# A helical minibinder on a bacterial peptidyl-prolyl cis-trans isomerase

The surface covered on this bacterial peptidyl-prolyl cis-trans isomerase was a hydrophobic pocket, floored by β-strands and bordered by polar loops and a short helix. A 72-residue minibinder lay across it, making contact through its second and third helices and the loop between them. All structures and binding changes described here came from computer prediction, and none was measured.

Target sequence: MVIDPKKSYQATIKTDKGDIQLDLFAADTPKTVNNFVFLARDGFYNGLTFHRVINNFMAQGGDPNGDGRGGPGYRFEDETRGNSKQKHETGSLSMANAGPNTNGSQFFICHGPQPHLDGKHTVFGKVTSGQNVVNSLKNGDVMNEVIITES

Starting binder sequence: LLRRAYRSRGGIDFGPYLDRYLRVVAREGFSPEAHEIMSEVFRKSNRGSDEALDRLMEEVKAEAARIAARRQ

Computed backbone of the complex, before any changes:
């Protein structure tokens, strides 16, 4: 584990359209935040794209293949149990999957509330700045860098 | 109501699922059944990018919102 769940973690996703800043829910979703922090610090996300953007829904990225079929070479369990942060709201940062317990590297950021996803995708963070950037993303927009801040 | 000929690159025809979604929304609004249908489409369509399906999902979600608003 590369994180301390008792510390605060933030992410900055840098794009040509601006920065997206997010709080990460390290205490509530420690495995998911640990995976995201590990991959970000490894440079895994640098240069990957938002390959699937559905207007008025979400922007999805983090696939090394850019087509929805890729991942980090492993899968891990959902962290959807029993907390109030497991709601898909505007700016929620959540794991993409292909069914239960199939989390890899792909994530999405919601354009607005998506209650049909609650309990089915791990919500592991939320946008604190740059929702306008999220809302402006299009297919193929690049994550130049994903920067982790610990405090 | 919106019927489009569509075939995914994986061979799954999401048209019937999306038609059922709209019928359930018309009957009950954004009920648990409506949520289950849309979440299933979103997860099943995650395998392989498909812009045509993504545009159809945009249209269907917009139509569902209009249907739900008319029920109020």
């Amino acid at each position: 584990m590369v994180i301390d769940p008792k510390k605060s973690y933030q992410a900055t996703i840098k794009t040509d359209k601006g920065d997206i800043q997010l709080d990460l829910f390290a205490a509530d979703t420690p495995k998911t935040v640990n995976n995201f922090v590990f991959l970000a610090r490894d440079g895994f996300y640098n240069g990957l794209t938002f390959h699937r953007v559905i207007n008025n829904f979400m922007a999805q990225g983090g696939d090394p293949n850019g087509d929805g079929r890729g991942g980090p070479g492993y899968r891990f369990e959902d962290e959807t149990r029993g907390n109030s942060k497991q709601k898909h709201e505007t700016g929620s940062l959540s794991m993409a999957n292909a069914g239960p317990n199939t989390n890899g590297s792909q994530f999405f950021i919601c354009h607005g509330p998506q209650p049909h996803l609650d309990g089915k995708h791990t919500v592991f963070g939320k946008v604190t700045s740059g929702q306008n950037v999220v809302n402006s993303l299009k297919n193929g927009d690049v994550m130049n860098e994903v920067i982790i801040t610990e405090s | 109501l919106l019927r489009r000929a569509y075939r995914s690159r994986g061979g799954i025809d999401f048209g019937p699922y999306l038609d059922r979604y709209l019928r359930v929304v018309a009957r009950e609004g954004f009920s648990p059944e409506a949520h289950e249908i849309m979440s299933e489409v979103f997860r099943k369509s995650n395998r392989g990018s498909d812009e045509a399906l993504d545009r159809l999902m945009e249209e269907v979600k917009a139509e569902a919102a209009r249907i739900a608003a008319r029920r109020q």

Each design was made from, and compared with, the baseline: the best binder up to that point, initially the starting sequence. Mutated residues always belong to the binder, and the residues they contact belong to the target.

## 1. Met38 to Ser, Asn46 to Thr, Glu58 to Gln

These three mutations made the modelled interaction much weaker. In the baseline, Met38 on the second helix rested against the target's His116, Asn46 in the loop hydrogen-bonded to Gln60 and the Asn97 backbone, and Glu58 on the third helix lay against Ile54 and Asn55. The variant could not be placed reliably, and the loss could not be assigned to any one mutation.

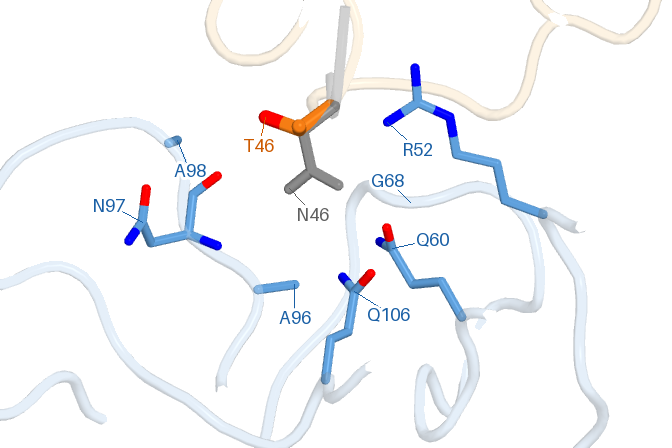
Asn46 to Thr, overlaid on the baseline pose near target Arg52, Gln60 and Asn97, with the old side chain gray, the new one orange and target residues blue. Each close-up shows one of several predicted models, with close polar atoms joined by dashes; the description keeps to bonds found in a majority of the models.

## 2. Ala65 to Arg

Changing Ala65 to Arg weakened the modelled interaction sharply. The alanine, on the third helix, had no consistent partner on the target, and the variant's position was uncertain. The contacts offered no explanation.

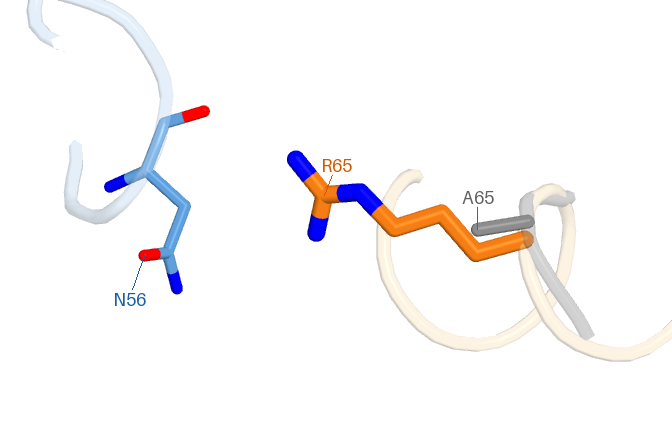
Ala65 to Arg, overlaid on the baseline pose beside target Asn56.

## 3. Glu51 to Tyr

With Tyr replacing Glu51, the modelled interaction was far weaker. The glutamate, early in the third helix, had hydrogen-bonded to the target's Asn139. No dependable pose emerged for the variant, perhaps because a bulky ring was hard to accommodate at this polar edge.

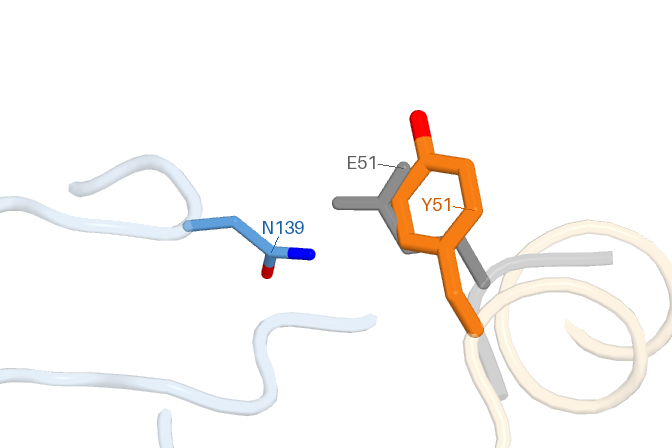
Glu51 to Tyr, with target Asn139.

## 4. Ser49 to Lys

Mutating Ser49 to Lys cost much of the modelled interaction. The serine had held the binder's loop against the target's Asp67, hydrogen-bonding to its backbone. Although lysine might seem a natural partner for aspartate, no convincing complex formed. Its long side chain may have suited this close approach poorly.

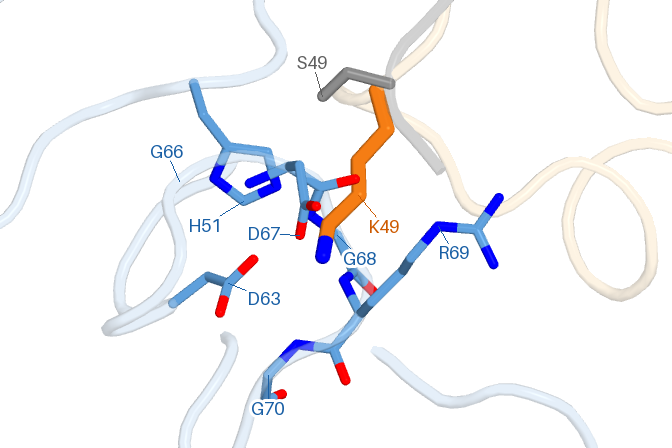
Ser49 to Lys, overlaid on the baseline pose near target His51, Asp67 and Arg69.

## 5. Gly48 to Val, Ser49 to Pro, Lys61 to Leu

Together, these mutations left the modelled interaction about the same. Gly48 and Ser49 had both hydrogen-bonded to the backbone of the target's Asp67. Val48 merely grazed Arg69, while Pro49 nestled against Asp67 and Gly68. On the third helix, Leu61 kept the lysine's contact with Phe57 but lost its hydrogen bond to Gln114. Packing may have compensated for the missing bonds. The baseline was retained.

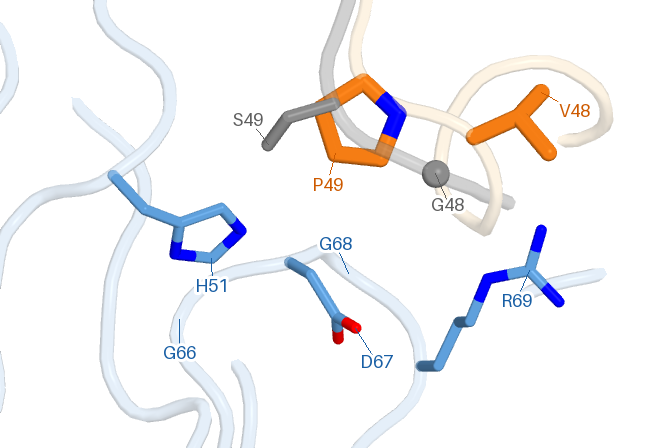
Ser49 to Pro and Gly48 to Val, with target Asp67, Gly68 and Arg69.

## 6. Ser49 to Arg

Arg in place of Ser49 gave a much weaker modelled interaction. The serine's snug fit against the target's Asp67 gave way to an uncertain pose. Taken with lysine, this suggested that long, positive side chains were unwelcome here.

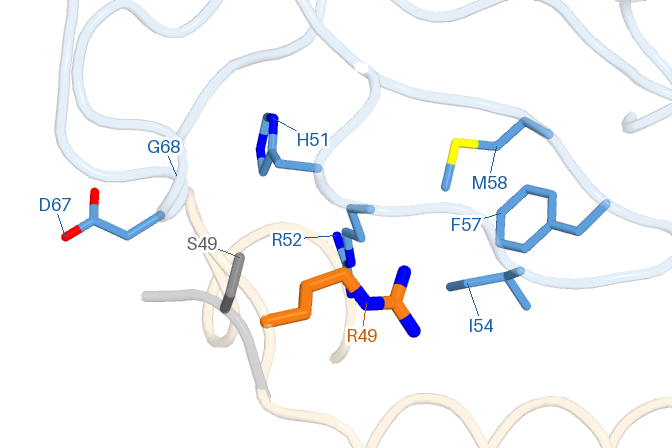
Ser49 to Arg, overlaid on the baseline pose near target His51, Arg52 and Asp67.

## 7. Asp54 to Arg

The modelled interaction weakened greatly when Asp54 became Arg. From the third helix, the aspartate had formed a salt bridge with the target's Arg52 and touched its Ile54. The variant had no reliable placement, plausibly because reversing the charge turned attraction into repulsion.

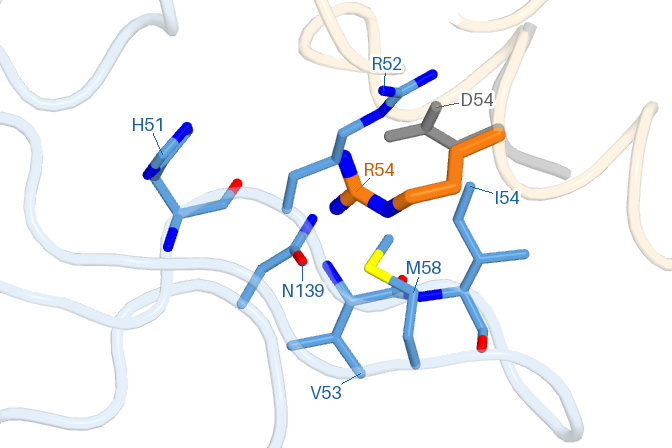
Asp54 to Arg, overlaid on the baseline pose near target Arg52, Ile54 and Asn139.

## 8. Phe42 to Ile, Arg47 to Lys, Arg55 to Lys

This combination produced a far weaker modelled interaction. Phe42, on the second helix, had filled the pocket lined by the target's Arg52, Phe57, Met58, Phe108, Leu117 and His121. Arg47 had sat near the similarly charged Arg69, and Arg55 had hydrogen-bonded to the Val53 backbone. The variant's pose was unresolved. Loss of the ring was a likely cause, though this design did not isolate it.

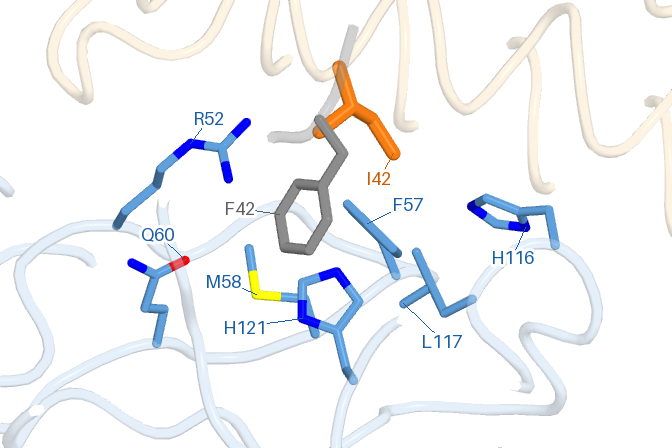
Phe42 to Ile, with target Arg52, Phe57, Met58, Leu117 and His121.

## 9. Arg43 to Tyr, Asn46 to Lys, Lys61 to Leu

The modelled interaction got weaker with this set of mutations, and the model could not settle on a pose. Arg43, on the second helix, had touched the target's Gly99 and lain near the positive Lys120. Removing that repulsion might have helped, but Asn46's bonds to Gln60 and Asn97 and Lys61's bond to Gln114 were also at stake. Their separate effects remained unknown.

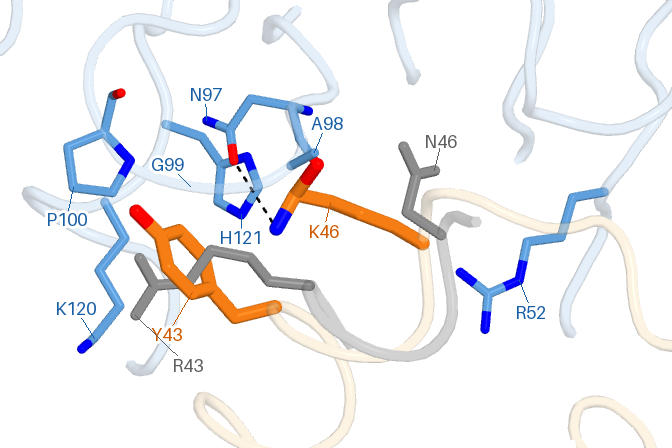
Asn46 to Lys and Arg43 to Tyr, with target Arg52, Asn97, Gly99 and Lys120.

## 10. Met38 to Gln

Exchanging Met38 for Gln left the modelled interaction much weaker, with no trustworthy pose. Methionine had lain against the ring of the target's His116. Glutamine is similar in length but polar, so this result, consistent with the serine in design 1, suggested a need for nonpolar packing.

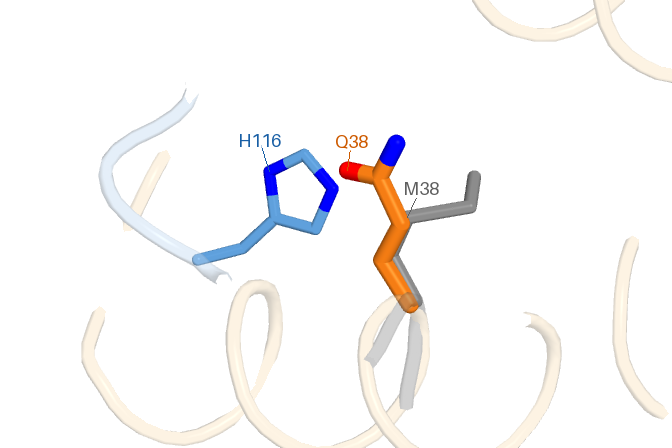
Met38 to Gln, overlaid on the baseline pose beside target His116.

## 11. Ser39 to Glu, Lys61 to Leu, Ala65 to Arg

With these three mutations the modelled interaction got stronger, and all were carried into a new baseline. Ser39, on the second helix, had touched the target's His116 and Lys120. Glu39 reached Leu117, Lys120 and His121, hydrogen-bonding to the last, and its negative charge probably suited the nearby lysine. Leu61 stayed against Phe57, and Arg65 bonded to the Asn56 backbone.

Elsewhere, binder His35 gained contact with Pro115, Asn46 traded its bond to Asn97 for one to Gln106, and Ser49 lost a bond to Asp67. No single mutation could be credited. Arg65 had been damaging alone, so its effect apparently depended on context.

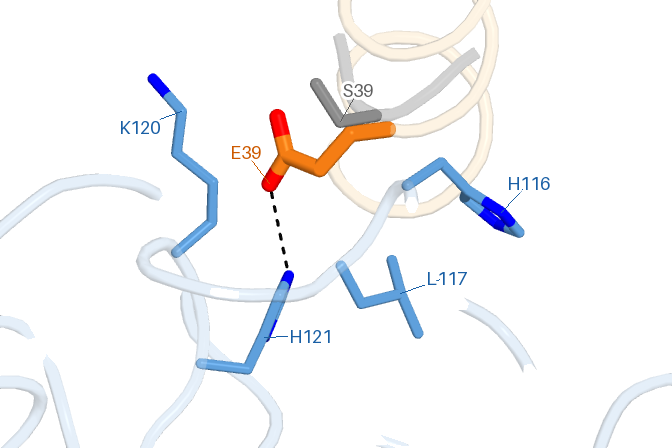
Ser39 to Glu, with target His116, Leu117, Lys120 and His121.

## 12. Arg43 to Tyr

On its own, Arg43 to Tyr made the modelled interaction far weaker. In the new baseline, the arginine lay along the target's Asn97 and Ala98, whereas the variant found no clear position. As design 9 had allowed, a rigid ring may have followed this loop less well than a flexible chain.

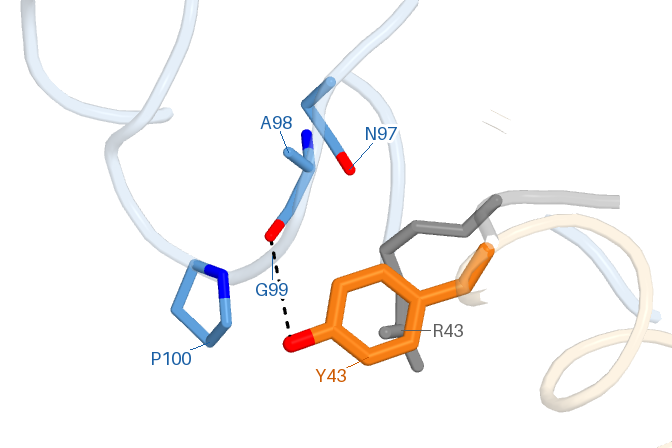
Arg43 to Tyr, with target Asn97, Ala98, Gly99 and Pro100.

## 13. Phe42 to Glu

A steep weakening of the modelled interaction followed the mutation of Phe42 to Glu. The ring had occupied the target's pocket while its backbone bonded to Arg52. No credible pose remained. Burying a charge among Phe57, Met58 and Phe108 was presumably costly, and neither this residue nor the earlier isoleucine offered a broad aromatic face.

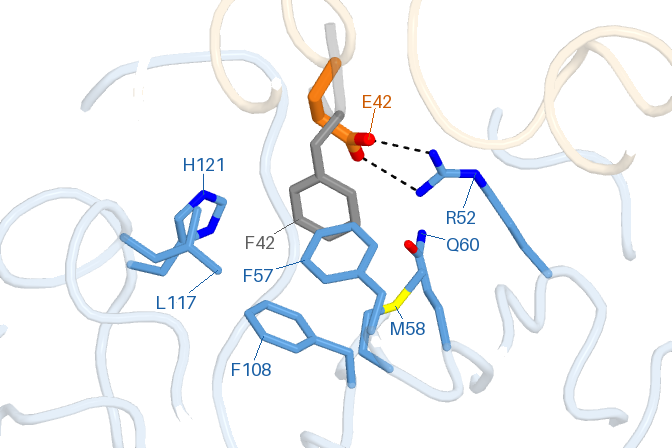
Phe42 to Glu, with target Arg52, Phe57, Met58, Phe108 and Leu117.

## 14. His35 to Phe

Substituting Phe for His35 greatly weakened the modelled interaction and left the pose in doubt. The histidine, on the second helix, had leaned on the target's Pro115 and His116. Its smaller, polar ring may have mattered, but the contacts did not show why.

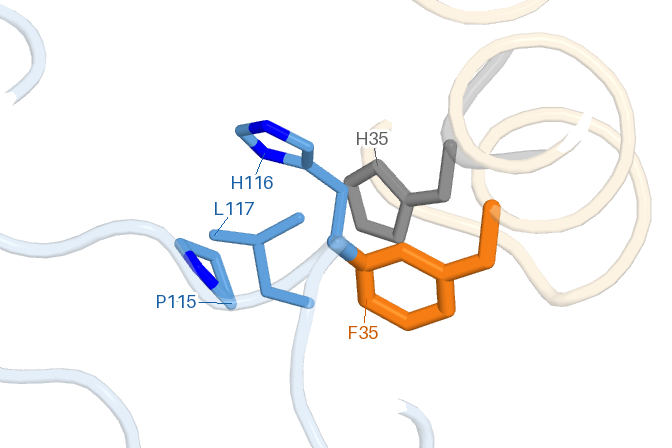
His35 to Phe, with target Pro115, His116 and Leu117.

## 15. Glu51 to Ser

Shortening Glu51 to Ser made little difference to the modelled interaction, and the baseline stood. The hydrogen bond to the target's Asn139 dwindled to a faint touch. That bond therefore seemed dispensable, which pointed to bulk as the earlier tyrosine's problem.

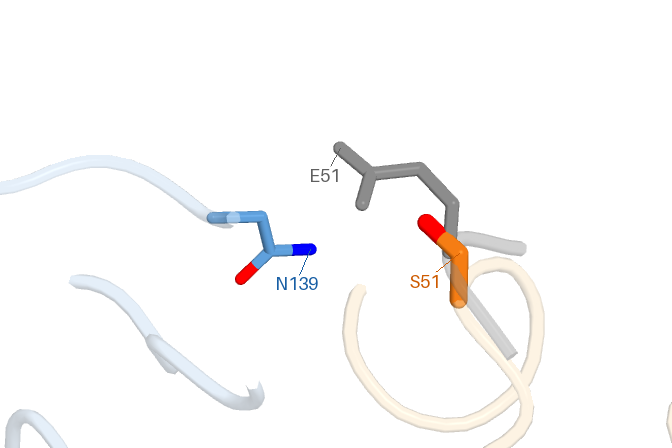
Glu51 to Ser, with target Asn139.

## 16. Ser49 to Asn

Mutating Ser49 to Asn strengthened the modelled interaction, and this design became the baseline. By now the serine only brushed the target's His51, Asp67 and Asn139. Asparagine hydrogen-bonded to the Gly66 backbone and settled against Asp67. A compact, neutral amide seemed able to bridge the gap without the length or charge of lysine and arginine.

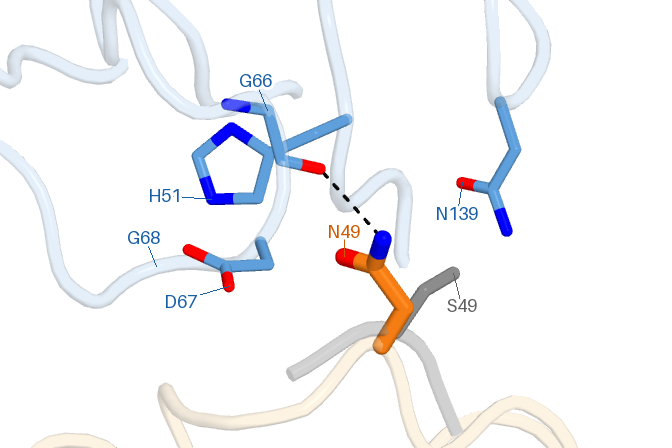
Ser49 to Asn, with target His51, Gly66, Asp67 and Asn139.

## 17. Ser45 to Ala, Arg47 to Leu, Glu58 to Arg

The modelled interaction became much weaker under these mutations, and no firm pose was found. Ser45, ending the second helix, had hydrogen-bonded to the target's Arg52, which alanine's side chain cannot do. Glu58 had touched Ile54 and bonded to both the side chain and backbone of Asn55. Any benefit from removing Arg47's charge near Arg69 was hidden in the combined result.

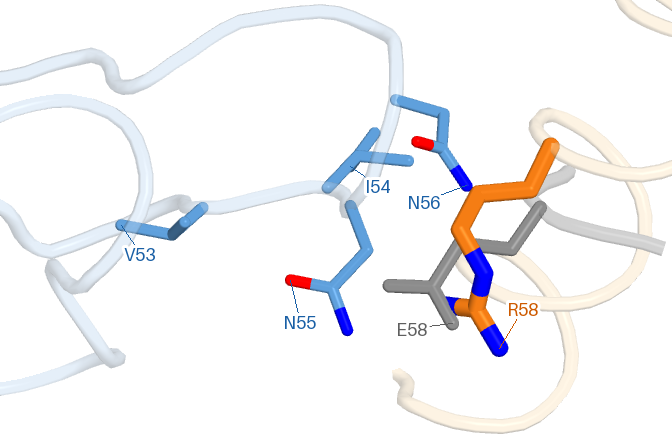
Glu58 to Arg, with target Val53, Ile54, Asn55 and Asn56.

## 18. Phe14 to Leu

Replacing Phe14 with Leu gave a stronger modelled interaction, and the mutation was kept. Neither residue, on the first helix, made lasting contact with the target. However, binder Asn49 gained bonds to the backbones of His51 and Gly140, and binder Asp54 gained one to Asn139, while Gly48 lost its bond to Asp67. Altered packing within the binder may have repositioned its loop.

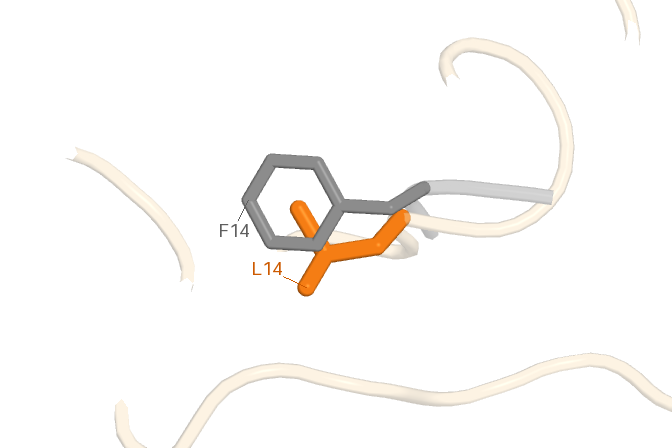
Phe14 to Leu, with no target residue near enough to be drawn.

## The resulting binder

Design 18 was the best overall, carrying Phe14 to Leu, Ser39 to Glu, Ser49 to Asn, Lys61 to Leu and Ala65 to Arg. Its modelled interaction was far stronger than the starting binder's, and its interface was predicted with confidence.

Final binder sequence: LLRRAYRSRGGIDLGPYLDRYLRVVAREGFSPEAHEIMEEVFRKSNRGNDEALDRLMEEVLAEARRIAARRQ

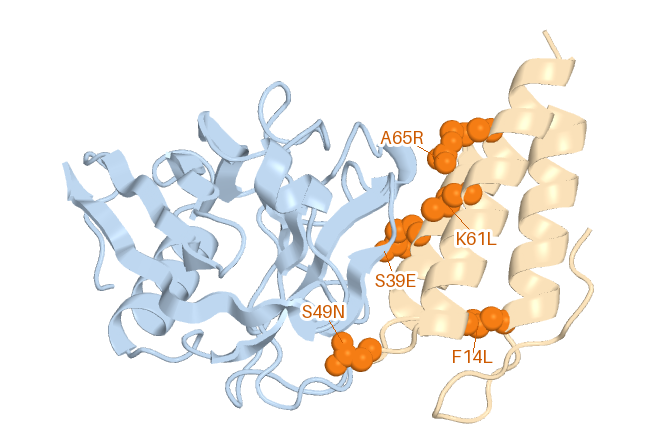
The whole final complex, with the target pale blue, the binder pale orange and side chains that differ from the start as orange spheres.

## What this target wants from a binder

The predictions favored an aromatic anchor, binder Phe42, in the pocket around the target's Phe57, Met58 and Phe108. Beside it they favored His35 and nonpolar Met38 against the target's His116, and flexible Arg43 along Asn97 and Ala98. Glu39, Leu61 and Arg65 were supported only as a group.

Around the rim, the predictions favored compact polar residues: Asn49 within reach of the target's backbone, and acidic Asp54 on the Arg52 side of the site. Binder Ser45, Asn46 and Glu58 supplied further hydrogen bonds, though none was tested alone. Position 51 accepted either Glu or Ser, and Leu14 appeared to help from outside the interface.

The predictions argued against a charge at binder position 42, a polar residue at 38, long positive side chains at 49 or 54, phenylalanine at 35, and tyrosine at 43 or 51.